# Mutational analysis of a nanobody against a Fido domain-containing protein

The target is a Fido domain-containing protein from Bacilli.

Target sequence: MRYLTEPEIIMLNGLLIKKYSPMEPIGVVEPNSLNMSVELPKQVVFNQELYPSIPEKAGILYKNLVIKHCFANANKRTALASLGLFLKYNGWQLLAGNKDAEDFTVAIALDSNMALTTISNWIEKNSAMPKIR

Starting nanobody sequence, numbered sequentially along the chain: QGQLVESGGGLVQPGGSLRLSCADAGSLSDTVARAWYRQAPGKERELVARIFTFGYISYADFVKGRFTISRDNAKSTLYLQMNSLKPEDTAMYYCARLDTDDGDERTYWGQGTRVTVSA

This is the structural model for those sequences.
């Protein structure tokens, strides 16, 4: 299992701002929320992982990066890029088209009651596990 | 841009049903979601139901189970089937379209259709 680090997510945020919104400020505005977003996929409660599957781990990371507003700008883009990188590190490939993935990111931002299972099911449906690596 | 035109409102007795329609003459290529909102006199506008272009539907807690949002993409029409209507459902009902264009989110609103539920 390979998890993203705060420096990796910060680097993704900076790159996405430079590419898509270069006039916008770069920075972490909620460092405790960023730390929590990175640590939640690793959580263990009563000797069981709180998020045991790759889609669930990816889902809670992705959800929190959308809704916790860790960065000054590009929170939705950073969340989606982080999802893709986390999946890739763990042998998965996100296959959703750009618009489909961006629209789903907007849905997470707009529906405060969206269940993690809705997100993890979407990830599973729109990803491939590569053949034996 | 584009124009959203609601229809199907009216006066109905408690327990009755109405079907709201929203015709949308605008382009839907940038559309992320379409929704129904309502505003009762003296209250803030509130979400009733939303359908995303990829098919995900969400309902406000107060209407889940009584109302059904649906769409006909070929006719660019959004529907709200309203069953088991209550006096507290009395409001102006608005159709909305959420578009995204190059990262910018924009909401377009219809003029509204009035729903009155009275004993």
């Amino acid at each position: 299992m390979r998890y993203l680090t705060e420096p990796e997510i910060i680097m993704l945020n900076g790159l996405l701002i430079k590419k898509y919104s270069p006039m916008e400020p770069i920075g972490v505005v909620e460092p405790n929320s960023l730390n929590m977003s990175v640590e939640l996929p690793k959580q263990v409660v009563f000797n069981q992982e709180l998020y045991p599957s790759i889609p669930e781990k990816a889902g809670i990371l992705y959800k929190n990066l959308v809704i916790k507003h860790c960065f000054a700008n590009a929170n939705k883009r950073t969340a989606l890029a982080s999802l893709g990188l986390f999946l890739k590190y763990n042998g998965w490939q996100l296959l959703a088209g750009n618009k489909d993935a961006e629209d789903f990111t907007v849905a997470i931002a707009l529906d405060s009651n969206m269940a993690l299972t809705t997100i993890s099911n979407w990830i599973e449906k729109n990803s491939a596990m590569p053949k034996i690596r | 841009q584009g124009q959203l035109v609601e229809s199907g409102g009216g006066l109905v007795q408690p327990g009755g049903s109405l079907r709201l329609s929203c015709a949308d003459a605008g382009s839907l290529s940038d559309t992320v979601a379409r929704a129904w909102y309502r505003q009762a006199p003296g209250k803030e506008r509130e979400l009733v139901a939303r359908i995303f272009t990829f098919g995900y539907i969400s309902y406000a807690d107060f209407v889940k189970g009584r109302f059904t949002i649906s769409r006909d993409n070929a006719k660019s029409t959004l529907y709200l089937q309203m069953n088991s209507l209550k006096p507290e459902d009395t409001a102006m009902y608005y159709c909305a379209r959420l578009d995204t264009d190059d990262g910018d989110e924009r909401t377009y609103w219809g003029q509204g259709t009035r729903v009155t539920v009275s004993a």

All structures and effects on binding described here are computed predictions, not measurements.

## Step 1. F52->V

F52->V, in CDR2, is predicted to impair binding severely. The original phenylalanine rests against target A107 and L110, whereas the variant cannot be placed reliably. Valine may be too short to cover this nonpolar patch. The parent sequence is unchanged.

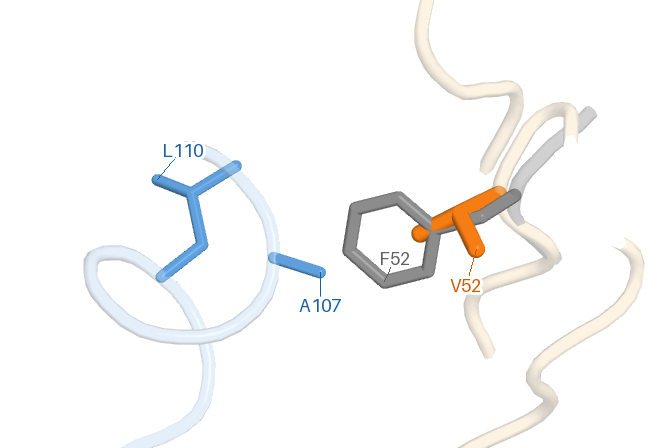
F52->V overlaid on the parent pose, with the old side chain in gray, the new one in orange and target A107 and L110 in blue. Here and below, any dashes link polar atoms that lie close in one sampled model; the text goes by what most predictions agree on, which may be fewer bonds.

## Step 2. D30->N/D104->S

D30->N/D104->S leaves predicted binding about the same and is not retained. CDR1 position 30 only grazes target K99 with either side chain, and CDR3 position 104 has no stable contact before or after. Neither negative charge appears important to the interface.

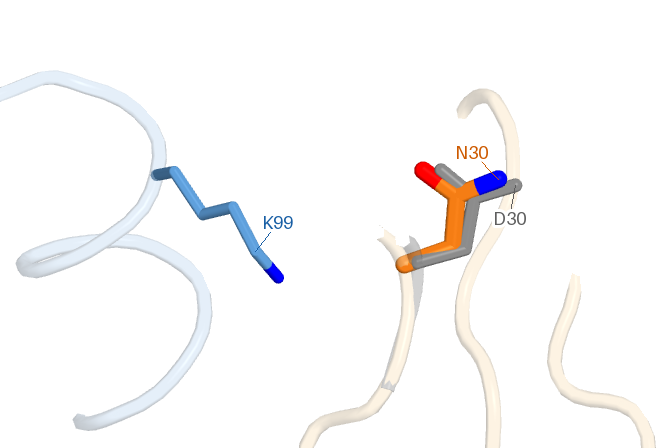
D30->N beside target K99.

## Step 3. F52->L

With F52->L, a large loss of binding is predicted, so F52 stays. No dependable pose shows whether leucine reaches target A107 and L110. Since leucine is also hydrophobic, the ring's size or flat shape probably matters.

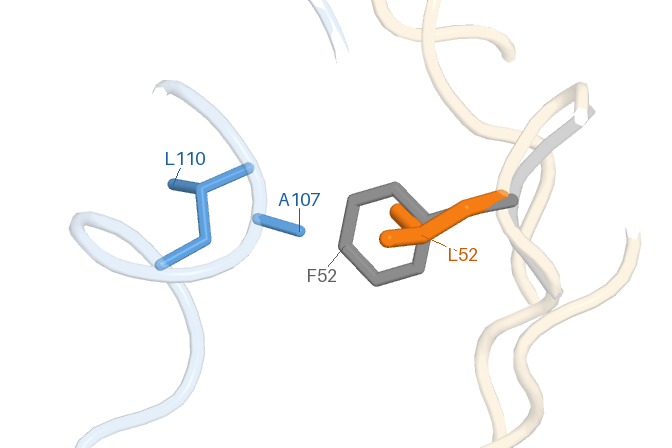
F52->L overlaid on the parent pose, with target A107 and L110.

## Step 4. Y56->M

The CDR2 mutation Y56->M is predicted to impair binding greatly and is discarded. Tyrosine hydrogen-bonds to target D111 and lies against M114 and T118; the variant's placement is uncertain. Methionine lacks both the hydroxyl and the ring, and either loss could contribute.

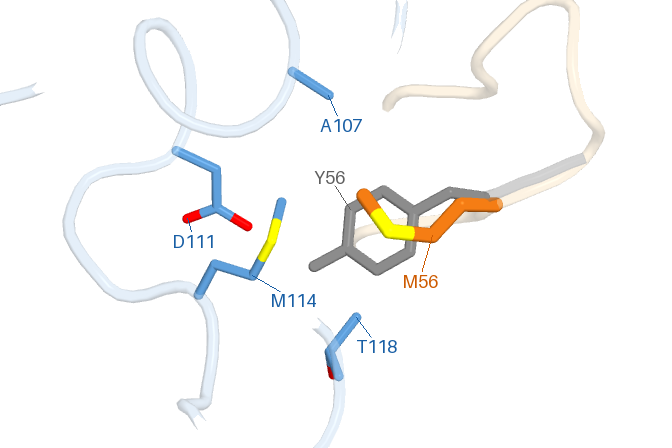
Y56->M with target A107, D111, M114 and T118.

## Step 5. L98->M

In CDR3, L98->M is predicted to impair binding and is not kept. Leucine makes only marginal contact with target V106 and L110, and the methionine variant has no well-defined pose. Such light contacts do not readily explain the loss.

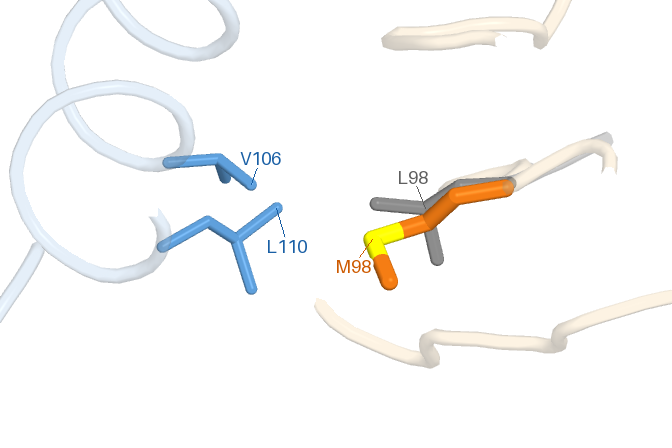
L98->M near target V106 and L110.

## Step 6. R50->Y/F54->I

Together, the CDR2 mutations R50->Y/F54->I are predicted to impair binding, and the parent sequence stands. Binder R50 originally brushes target L110, while F54 lies against target D103, F104 and A107. The variant cannot be positioned with confidence. Losing the F54 ring is a plausible cause, but the two effects are not separable.

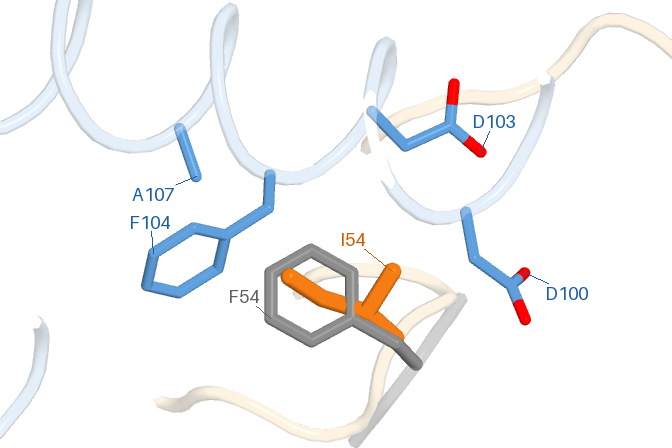
F54->I with target D100, D103, F104 and A107.

## Step 7. E105->Q

Predicted binding is essentially unaffected by E105->Q in CDR3. Glutamate forms a salt bridge with target K76, whereas neutral glutamine only skims K76 and V106. The bridge therefore seems to add little, as is common for ion pairs that compete with water. The mutation is not adopted.

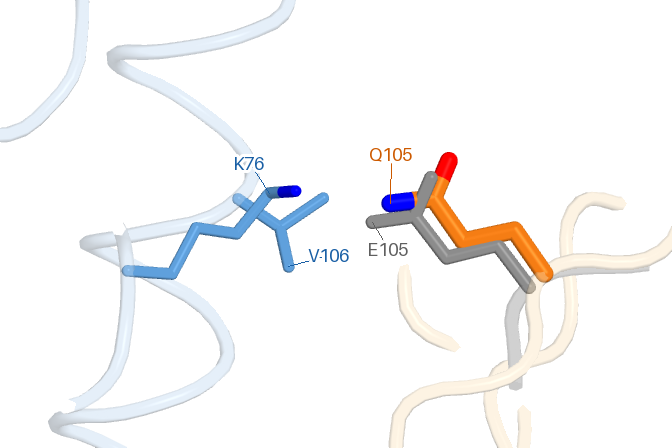
E105->Q beside target K76 and V106.

## Step 8. F54->Y

F54->Y is predicted to impair binding sharply and is dropped. Phenylalanine fits against target D103, F104 and A107, but no reliable pose emerges with tyrosine. The added hydroxyl may crowd the site or be buried without a partner.

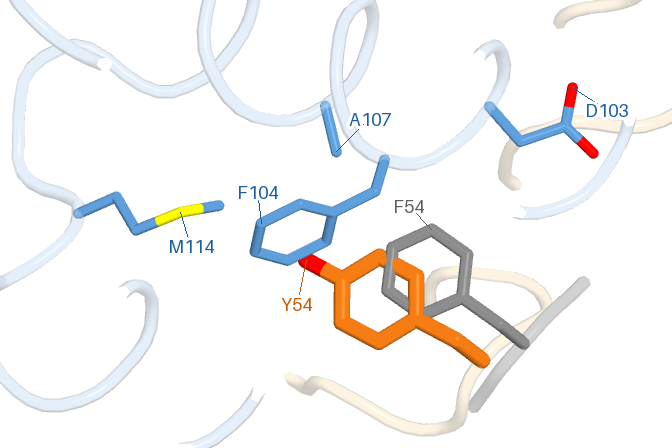
F54->Y with target D103, F104, A107 and M114.

## Step 9. L98->I/T100->S

The CDR3 pair L98->I/T100->S is predicted to improve binding and enters the parent sequence. Position 98 stays peripheral, keeping a light touch on target L110 but not V106. Where T100 only grazes target K99, D103 and V106, S100 makes a backbone hydrogen bond to K99.

Elsewhere, binder E105 gains packing against target V106, binder F54 loses it against target D103, and binder D102 approaches the like-charged target E102. The loop may settle more favorably overall, although neither mutation can be credited alone.

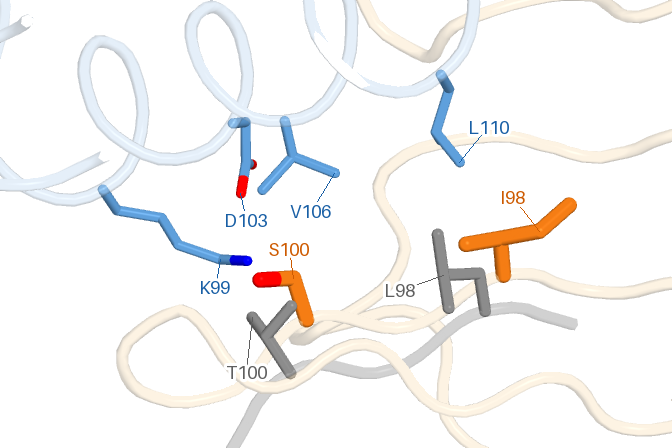
L98->I/T100->S with target K99, D103, V106 and L110.

## Step 10. F52->V

On the updated parent sequence, F52->V is predicted to impair binding and is again rejected. The pose shifts, and valine meets target D103 and V106 instead of A107 and L110. Binder F54 leaves target F104 and A107 for K99 and D103, with a backbone hydrogen bond to the latter, while binder V32 loses target D103. The F52 ring apparently helps hold CDR2 in register.

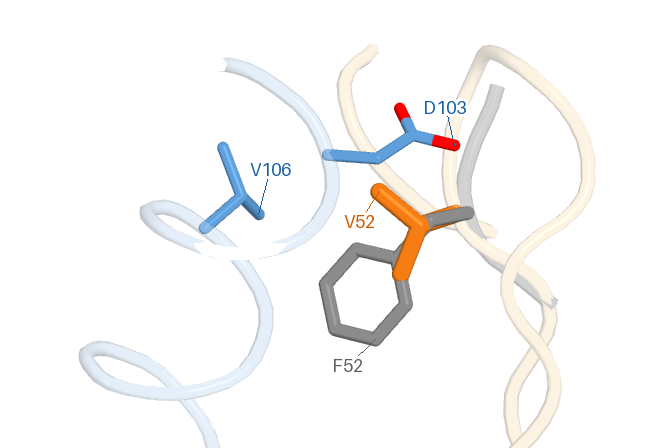
F52->V with the parent binder overlaid on the new pose, beside target D103 and V106.

## Step 11. E105->V

Improved binding is predicted for E105->V, which is carried forward. Glutamate's salt bridge to target K76 and packing against V106 give way to slight contacts with V106 and L110. These contacts do not explain the gain. Because glutamine makes no difference in the earlier background, valine's nonpolar character or branched shape may matter more than removal of the charge.

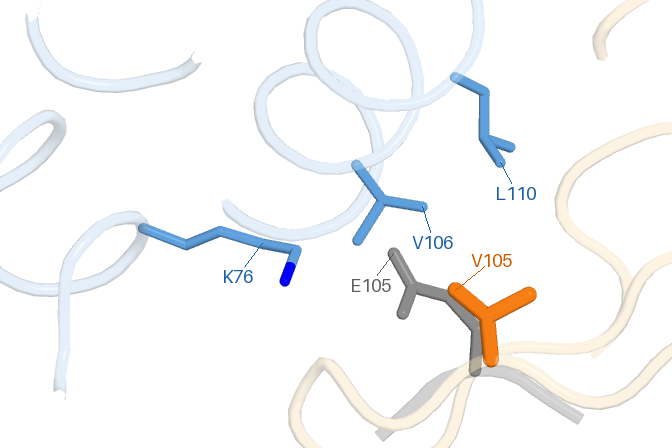
E105->V with target K76, V106 and L110.

## Step 12. R50->K

R50->K is predicted to impair binding strongly, so arginine remains. In the current parent sequence, R50 both hydrogen-bonds to the backbone of target L110 and packs against that residue. Lysine preserves the charge and the bond but loses the packing, suggesting that arginine's reach and broad guanidinium group are useful here.

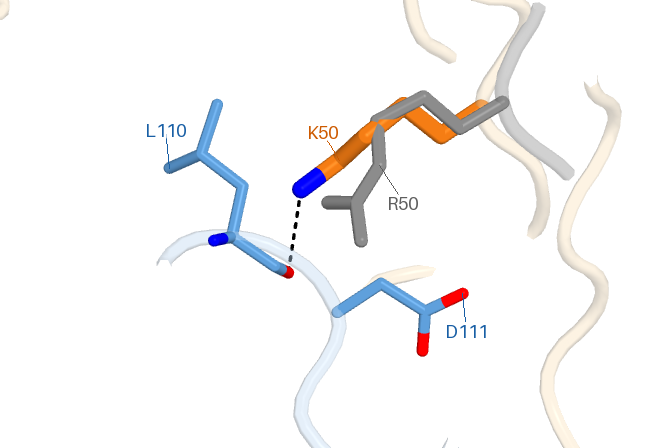
R50->K beside target L110 and D111.

## Step 13. F54->L

Predicted binding falls steeply with F54->L, which is set aside. Leucine keeps contact with target F104 but exchanges A107 for D103. Taken with the tyrosine and isoleucine variants, this suggests a site suited to an unsubstituted aromatic ring.

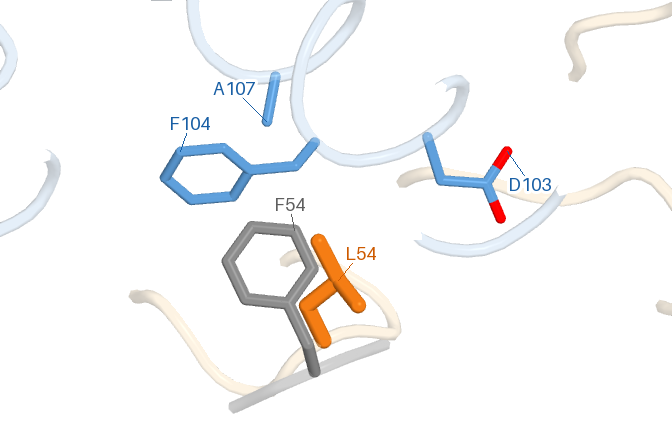
F54->L with target D103, F104 and A107.

## Step 14. A33->L

In CDR1, A33->L is predicted to impair binding severely and is not retained. Alanine has no persistent target contact, and the variant's pose is unresolved, so contacts offer no explanation. A larger side chain might disturb the neighboring binding loops.

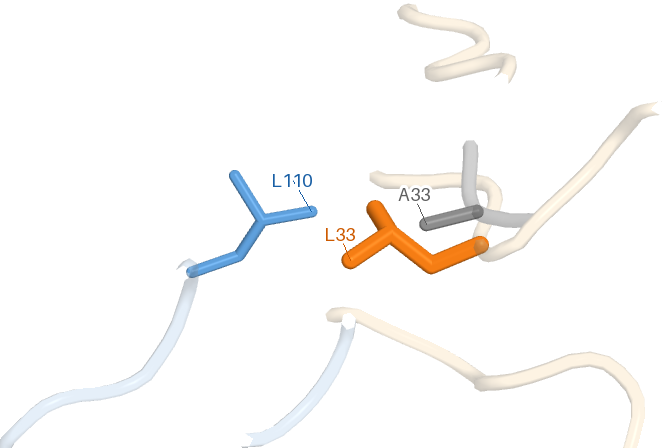
A33->L with target L110.

## Step 15. D102->E

The CDR3 mutation D102->E has no clear effect on predicted binding, and aspartate is kept. Both acids form a salt bridge with target R77. Glutamate also avoids the close approach to target E102, but relieving that repulsion seems to bring little net benefit.

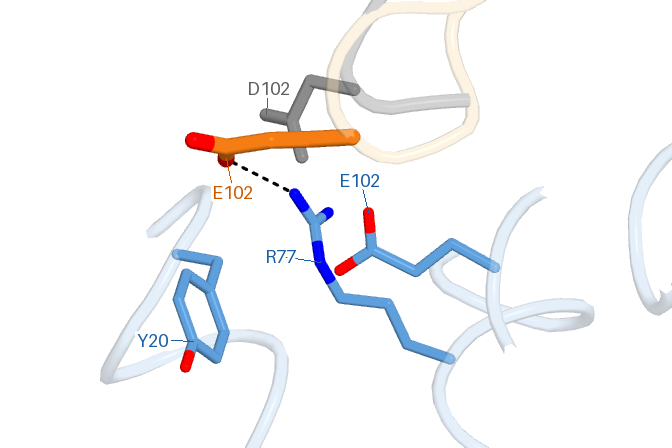
Binder D102->E with target Y20, R77 and E102.

## Step 16. G103->F

G103->F, in CDR3, is predicted to improve binding and joins the parent sequence. Glycine scarcely reaches target K76 and V106, whereas phenylalanine nestles against target K76, R77, L80, E102 and T105. The ring probably buries previously unused surface, formed partly by leucine and the aliphatic stems of the charged side chains.

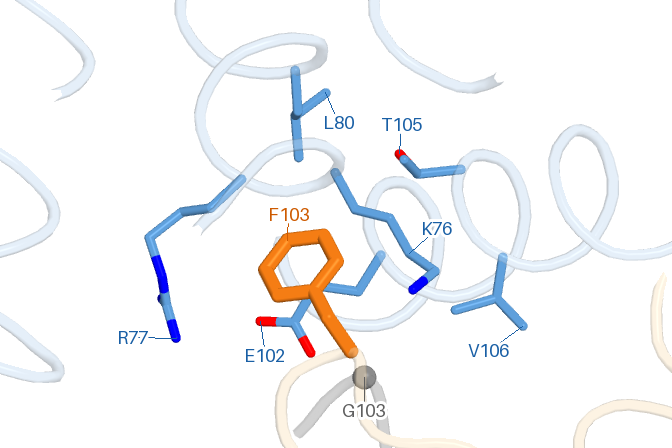
G103->F with target K76, R77, L80, E102, T105 and V106.

## Step 17. D101->S/V105->T

Little change in binding is predicted for D101->S/V105->T, and neither CDR3 mutation is adopted. Position 101 makes no lasting contact in either form. Binder V105 lightly touches target V106 and L110, and threonine brushes only V106. Its similar branched shape may let it substitute for valine at this peripheral site.

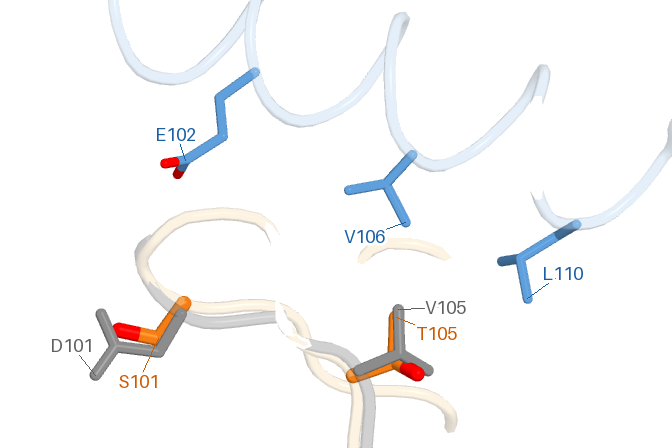
D101->S/V105->T with target E102, V106 and L110.

## Step 18. V32->Y

The CDR1 mutation V32->Y is predicted to impair binding greatly and is rejected. Valine packs against target D103; tyrosine keeps that contact, adds V106 and hydrogen-bonds to the backbone of D103 and A107. Target V106 also gains packing from binder F103 but loses it from binder S100. The added contacts do not account for the outcome, though the bulky ring may crowd CDR3.

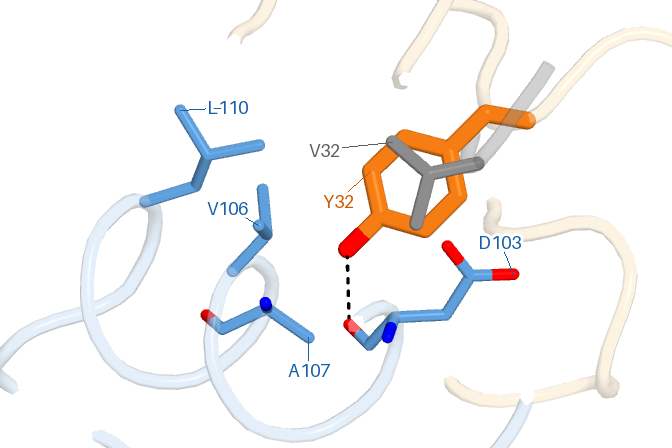
V32->Y with target D103, V106, A107 and L110.

## Final design and interface preferences

The best design carries L98->I/T100->S/G103->F/E105->V, all in CDR3, and is predicted to bind far better than the starting nanobody, with a confidently modelled interface.

Final sequence: QGQLVESGGGLVQPGGSLRLSCADAGSLSDTVARAWYRQAPGKERELVARIFTFGYISYADFVKGRFTISRDNAKSTLYLQMNSLKPEDTAMYYCARIDSDDFDVRTYWGQGTRVTVSA

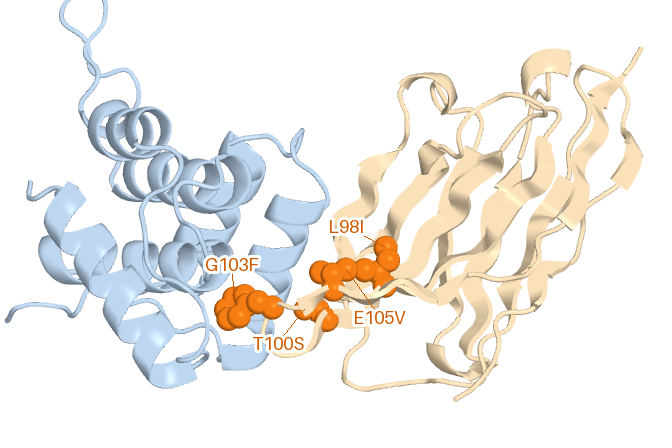
The final complex, with the target in pale blue, the binder in pale orange and side chains that differ from the start as orange spheres.

The predictions favor an aromatic CDR2 set against the target helix bearing F104, A107 and L110. Binder F52 covers A107 and L110, F54 covers F104 and A107, and R50 packs against L110 and bonds to its backbone. Binder Y56 extends this surface to target M114 and T118 while hydrogen-bonding to D111.

In CDR3, they favor a phenyl ring at position 103, beside target L80, and I98 together with S100, which bonds to target K99. Either acid at binder position 102 pairs with target R77. At position 105, valine, or apparently threonine, is preferable to a salt-bridging glutamate.

The changes to avoid are aliphatic replacements for the CDR2 rings, tyrosine at 54, lysine at 50, methionine at 98 and bulky residues at 32 or 33. Neither a conservative substitution nor an added hydrogen bond guarantees that predicted binding is preserved.